The target was an RNA-binding protein from Eubacteriales.

Target sequence: MCESNAYLKDGDNEVMLMESVDTIEPYENGLKLMDSFGKQMFIKAKIKNMTLLNHRIILEKLPLDNL

Starting nanobody, numbered sequentially: DVQLVESGGGLVQPGGSLRLSCAASGDIRSTLFMGWYRQAPGKQRELVATIMSSGSINYADSVKGRFTISRDNAKNTVYLQMNSLRPEDTAVYYCNALIQRSEGRYDWYWGQGTLVTVSS

Predicted complex (target, then binder):
Amino acid sequence: MCESNAYLKDGDNEVMLMESVDTIEPYENGLKLMDSFGKQMFIKAKIKNMTLLNHRIILEKLPLDNL
Amino acid sequence: DVQLVESGGGLVQPGGSLRLSCAASGDIRSTLFMGWYRQAPGKQRELVATIMSSGSINYADSVKGRFTISRDNAKNTVYLQMNSLRPEDTAVYYCNALIQRSEGRYDWYWGQGTLVTVSS
Repeated sequence: MCESNAYLKDGDNEVMLMESVDTIEPYENGLKLMDSFGKQMFIKAKIKNMTLLNHRIILEKLPLDNL
Repeated sequence: DVQLVESGGGLVQPGGSLRLSCAASGDIRSTLFMGWYRQAPGKQRELVATIMSSGSINYADSVKGRFTISRDNAKNTVYLQMNSLRPEDTAVYYCNALIQRSEGRYDWYWGQGTLVTVSS
């Protein structure tokens, strides 16, 4: 019903990556997000938490990129 | 193709200052996040300072008050002003950025690093 927005968090700061997220799925070593209009985003990040009553999906950078 | 190039490292006495620069070049649509990490020999890479496209800044506790991060959006460049340097700041400093090359594609990029040595 209510749609959630995805943010990238860094310390106490965050930036919105996508509004109205419809799906999130694993893709390669990261995530594939799709909004309600079919717009896609691919990002190497992990889900830190979701506070669905607040309509927020928080992503963060993968720990230590050894590449 | 995108490339990050760090500069400004070197040898400095304790209490001294250095200014690091990291320029992103290539096929860049936007840069969402830029920052500095460092790695001393035998240690894990650690966050030093980061700056988001919004201007929001995050510092590691160990560098607060001594280091200042800034960015020049027109040049896709991030700077790290390092003051009151200590021997424990000795490390290779790596630039890191989240860069959009095309719509819907955001990837992380790393530079090759610049060595900072703080020695009495």

All structures and binding outcomes were computed from modelled interfaces rather than measured.

## Trial 1: Met52 and Gly104

With glutamate in place of Met52 and isoleucine in place of Gly104, the binder underperformed the starting baseline in silico. Met52, in CDR2, had rested against target Asp10, Asn13, Glu14 and Val15, while Gly104, in CDR3, had shared a backbone hydrogen bond with target Phe42. The variant could not be placed reliably. Glutamate may have been repelled by the acidic target residues, but neither replacement was isolated.

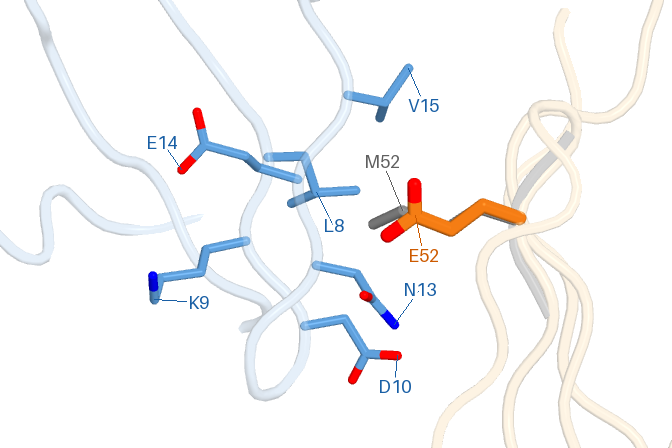
Glutamate in place of Met52, overlaid on the baseline pose near target Asp10 and Glu14, with the old side chain gray, the new one orange and target residues blue. Here and below, any dashes link polar atoms that lie close in one sampled model; only those that persist from model to model count as bonds in the text.

## Trial 2: Leu32

Arginine in place of Leu32, in CDR1, was predicted to be harmful. Leucine had lain against target Val15, and no dependable arrangement emerged for arginine. A long, charged side chain probably suited this nonpolar contact poorly.

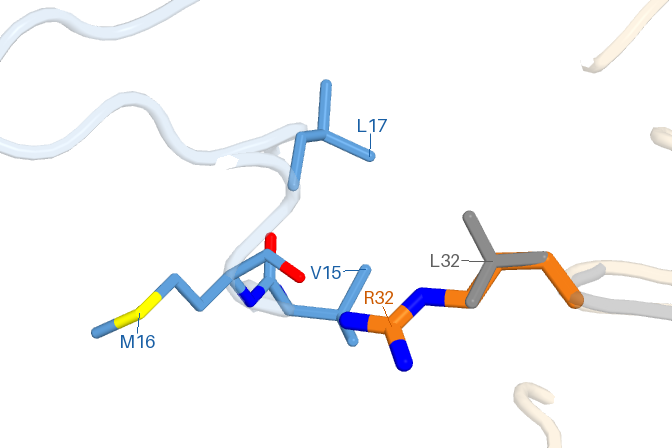
Arginine in place of Leu32, overlaid on the baseline pose near target Val15, Met16 and Leu17.

## Trial 3: Ile57

Arginine in place of Ile57, in CDR2, was predicted to be harmless but was not kept. Both residues hydrogen-bonded to target Asn13 through their backbone, which may explain the tolerance. Elsewhere, binder Arg105 gained a salt bridge to target Glu28, without evident net benefit.

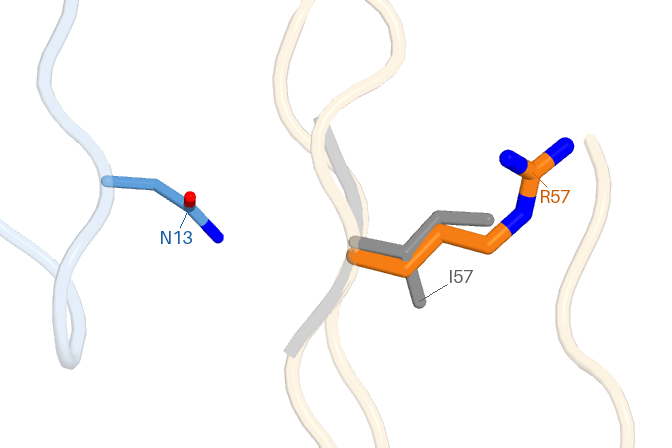
Arginine in place of Ile57, beside target Asn13.

## Trial 4: Leu32 and Met52

Phenylalanine in place of Leu32 and isoleucine in place of Met52 lowered predicted affinity. Both original residues had touched target Val15, and the new contacts were uncertain. Since both sites stayed hydrophobic, shape may have mattered at one or both.

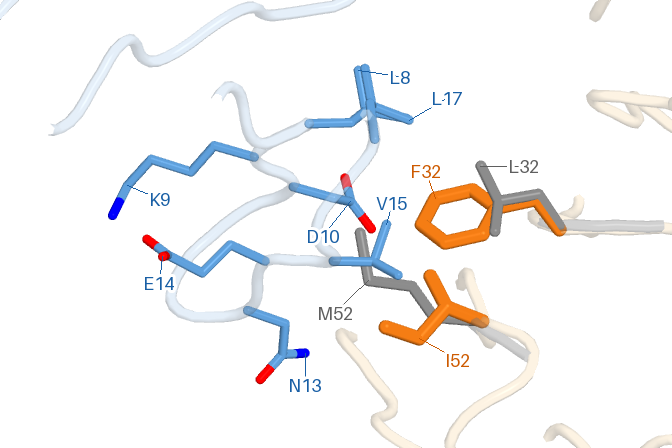
Phenylalanine in place of Leu32 and isoleucine in place of Met52, overlaid on the baseline pose around target Val15.

## Trial 5: Arg105

Asparagine in place of Arg105, in CDR3, had a negative predicted effect. Arginine had leaned on target Phe42, and the shorter asparagine perhaps covered that aromatic residue less well, although its position could not be established.

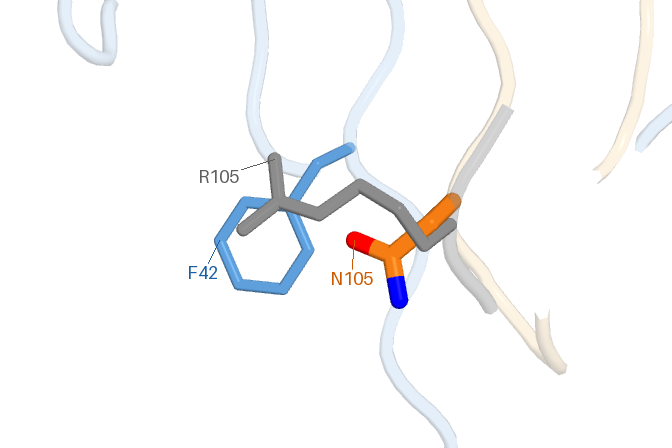
Asparagine in place of Arg105, beside target Phe42.

## Trial 6: Asn96 and Gly104

Histidine in place of Asn96 and alanine in place of Gly104, both in CDR3, were together predicted to be helpful and entered the baseline. Histidine retained the hydrogen bond to target Lys61 and also pressed against that residue. Alanine preserved the backbone bond to target Phe42 while adding contact with it and Gln40.

Binder Tyr106 also reached target Ile43, whereas binder Leu32, Tyr37 and Glu103 lost, respectively, their close contact with target Val15, hydrogen bond to Lys61 and salt bridge to Lys39. Closer packing plausibly outweighed these losses, though neither replacement could be credited alone.

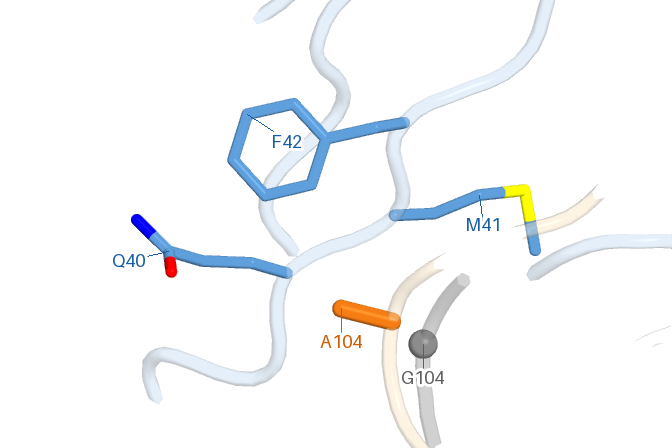
Alanine in place of Gly104, beside target Gln40, Met41 and Phe42.

## Trial 7: Leu32 and Ala104

Carrying alanine in place of Leu32 and serine in place of Ala104, the variant underperformed the new baseline in silico. Position 32 remained marginal, grazing target Leu17 and now Val15. Serine kept the contact with target Gln40 and the backbone bond to Phe42 but no longer nestled against the latter, perhaps because a hydroxyl suited that surface less well.

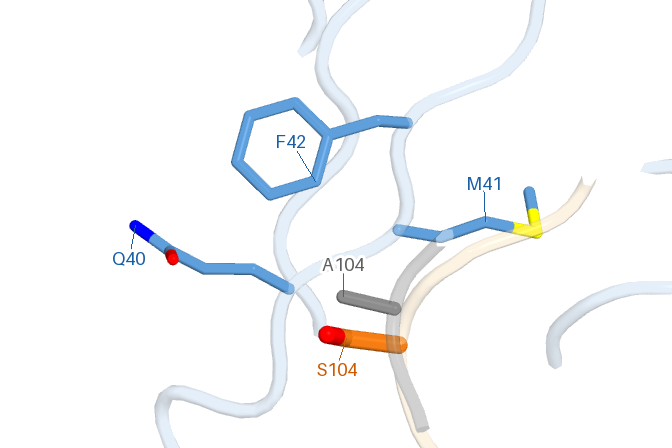
Serine in place of Ala104, beside target Gln40 and Phe42.

## Trial 8: Leu98

Tyrosine in place of Leu98, in CDR3, gave much lower predicted affinity. Leucine had made a hydrophobic contact with target Ile43, and the variant had no trustworthy placement. The larger, rigid ring may have crowded the site.

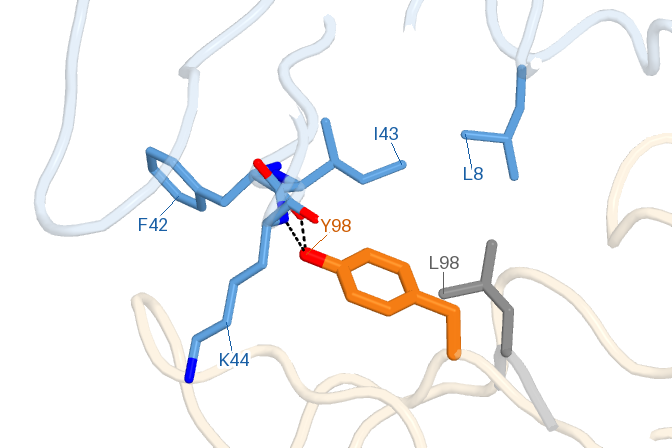
Tyrosine in place of Leu98, near target Leu8 and Ile43.

## Trial 9: Phe33 and Ser54

Asparagine in place of Phe33 and aspartate in place of Ser54 were predicted to be very harmful together. Phe33, in CDR1, had contacted target Asp10, while Ser54, in CDR2, had only brushed Glu14. The new contacts were unresolved, leaving lost nonpolar bulk and repulsion between acids as possible causes.

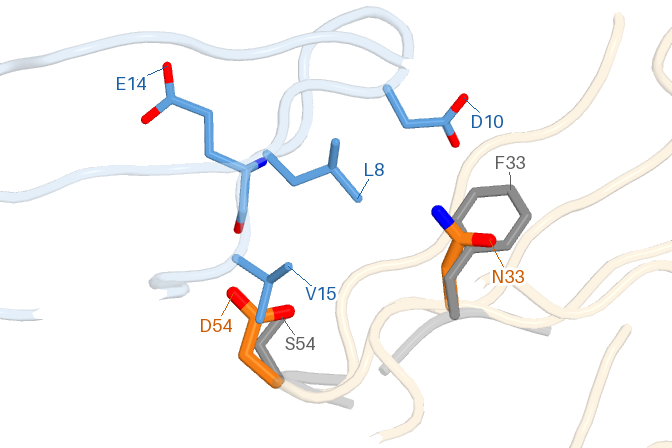
Asparagine in place of Phe33 and aspartate in place of Ser54, overlaid on the baseline pose near target Asp10 and Glu14.

## Trial 10: Phe33

With leucine in place of Phe33, predicted affinity was higher, and the replacement was carried forward. Both side chains sat against target Asp10, so the contacts did not explain the gain.

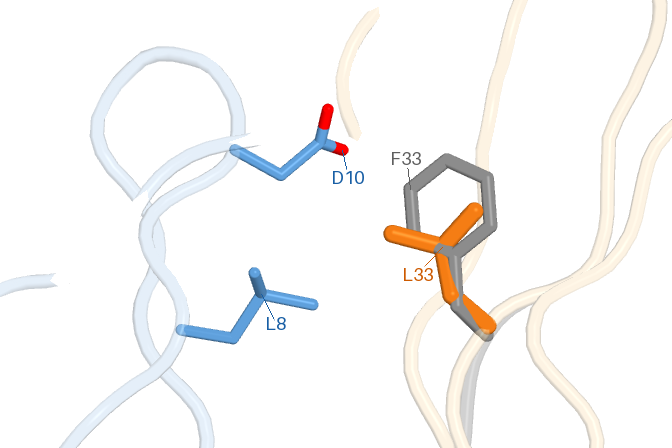
Leucine in place of Phe33, near target Leu8 and Asp10.

## Trial 11: Met52

Leucine in place of Met52 had a positive predicted effect and joined the baseline. It maintained contact with target Asn13, Glu14 and Val15 and regained Asp10, which methionine no longer engaged by this stage. Its compact shape may have fitted this stretch more closely.

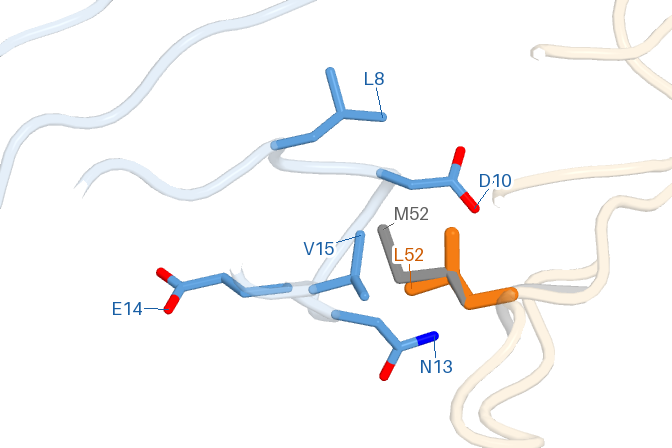
Leucine in place of Met52, near target Asp10, Asn13, Glu14 and Val15.

## Trial 12: Leu32 and Ser56

For valine in place of Leu32 with threonine in place of Ser56, the predicted effect was strongly negative. Position 32 still only skimmed the target, and position 56, in CDR2, still met target Asn13. Although binder Thr50 gained packing against target Asp10, binder Leu52 lost contact with Asp10 and Glu14, and binder Ile57 lost its bond to Asn13. Either new side chain, branching close to the backbone, may have disturbed the seating of CDR2.

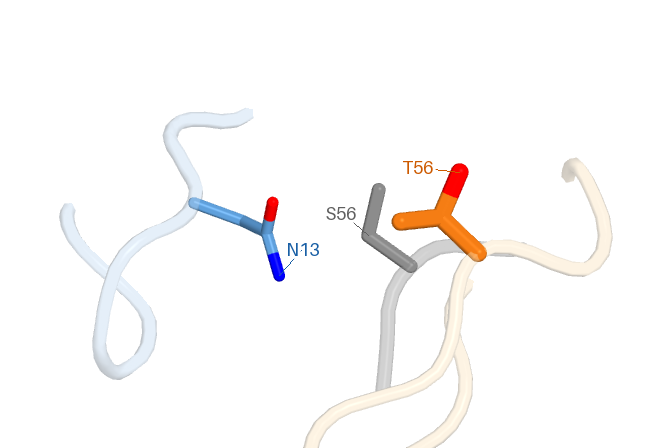
Threonine in place of Ser56, beside target Asn13.

## Trial 13: Leu98 and Ala104

Isoleucine in place of Leu98 and tyrosine in place of Ala104 sharply lowered predicted affinity. Position 98 switched from target Ile43 to Leu8. Tyrosine kept the contact with target Gln40 and the backbone bond to Phe42, but lost the packing against Phe42. The binder shifted, possibly to accommodate the new shapes, losing its Thr50 bond to target Asp10 and its Leu52 contacts with Asp10 and Asn13. New interactions with target Gly11, Val15 and Glu28 apparently did not compensate.

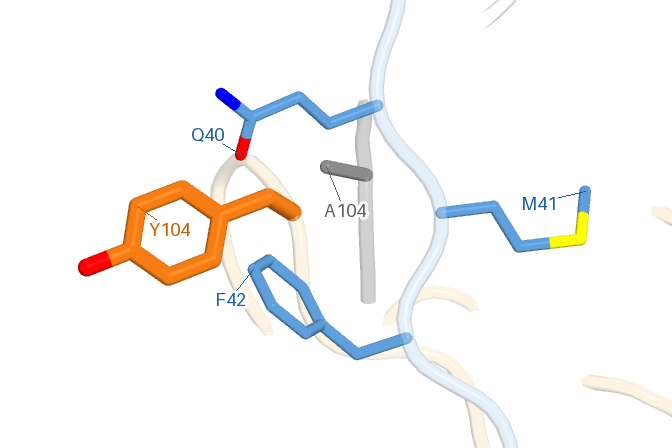
Tyrosine in place of Ala104, beside target Gln40 and Phe42.

## Trial 14: Asn58 and Tyr106

With serine in place of Asn58 and isoleucine in place of Tyr106, the design greatly underperformed in silico. Asn58, in CDR2, had scarcely reached the target, whereas Tyr106, in CDR3, had contacted target Met41 and Ile43 and paired with the Phe42 backbone. Losing tyrosine seemed the likelier cause, but it was not tested alone and the new geometry was uncertain.

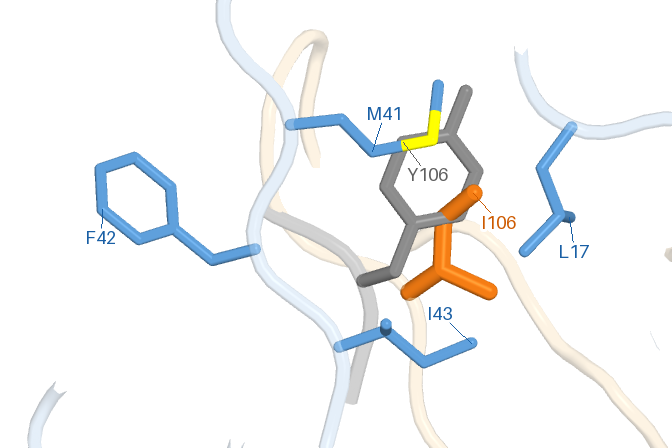
Isoleucine in place of Tyr106, near target Met41, Phe42 and Ile43.

## Trial 15: Leu52 and Ile57

Arginine in place of Leu52 and leucine in place of Ile57 were predicted to be strongly harmful. No reliable complex showed whether the contacts around target Asn13 survived. Because position 57 had tolerated a replacement earlier, suspicion fell on Arg52, despite the acidic target residues nearby.

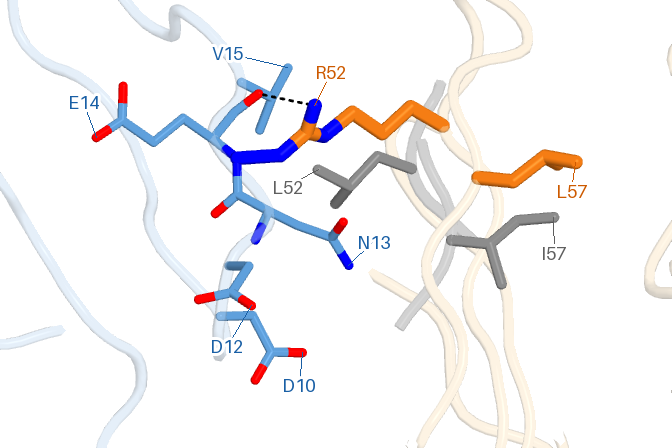
Arginine in place of Leu52 and leucine in place of Ile57, overlaid on the baseline pose near target Asp10, Asn13 and Glu14.

## Trial 16: Arg105

Tyrosine in place of Arg105 left predicted affinity about the same, and the baseline stood. Like arginine, tyrosine lay against target Phe42. Taken with the asparagine result, this suggested that size mattered more than charge here.

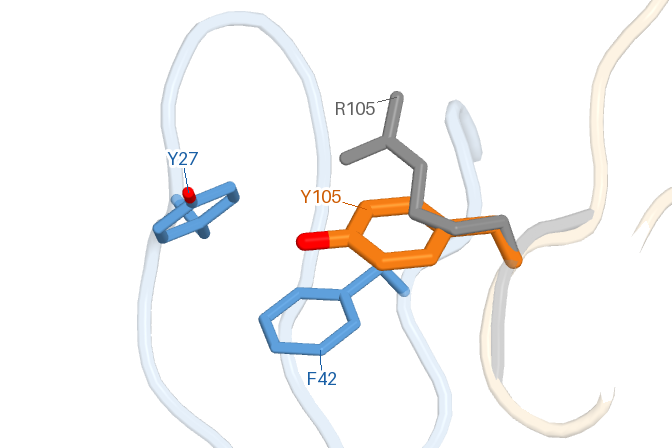
Tyrosine in place of Arg105, near target Tyr27 and Phe42.

## What the predictions favored

The best design carried Leu33, Leu52, His96 and Ala104. It far outperformed the start in silico, with an interface modelled at moderate confidence.

Final sequence: DVQLVESGGGLVQPGGSLRLSCAASGDIRSTLLMGWYRQAPGKQRELVATILSSGSINYADSVKGRFTISRDNAKNTVYLQMNSLRPEDTAVYYCHALIQRSEARYDWYWGQGTLVTVSS

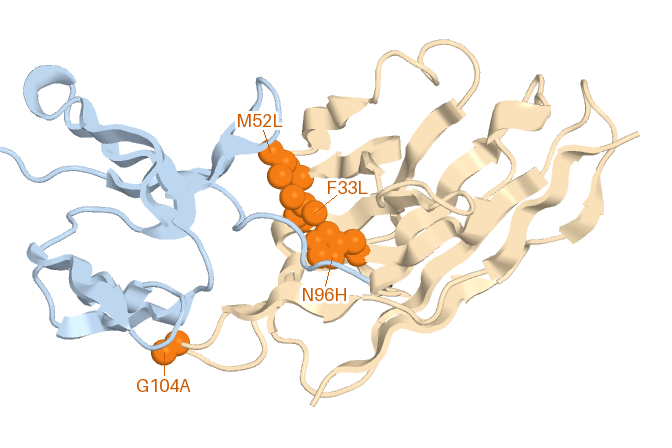
The final complex, with the target pale blue, the binder pale orange and the replaced side chains as orange spheres.

The predictions favored a CDR3 whose backbone paired with target Phe42 at positions 104 and 106. The preferred side chains were a small alanine at 104, a large residue at 105, tyrosine at 106, and leucine at 98 against target Ile43. Binder His96, adopted together with Ala104, met target Lys61, while the unvaried binder Trp108 contacted target Leu8, Lys44 and Lys61.

Along target Asp10 to Val15, the predictions favored leucines at binder positions 33 and 52, with the hydrogen bonds from Thr50 and the Ile57 backbone intact. They argued against arginine at 32, tyrosine at 98 and asparagine at 105. Less certainly, because these replacements came in pairs, they disfavored charge at 52, added branching at 56, and polar or bulky side chains at 104.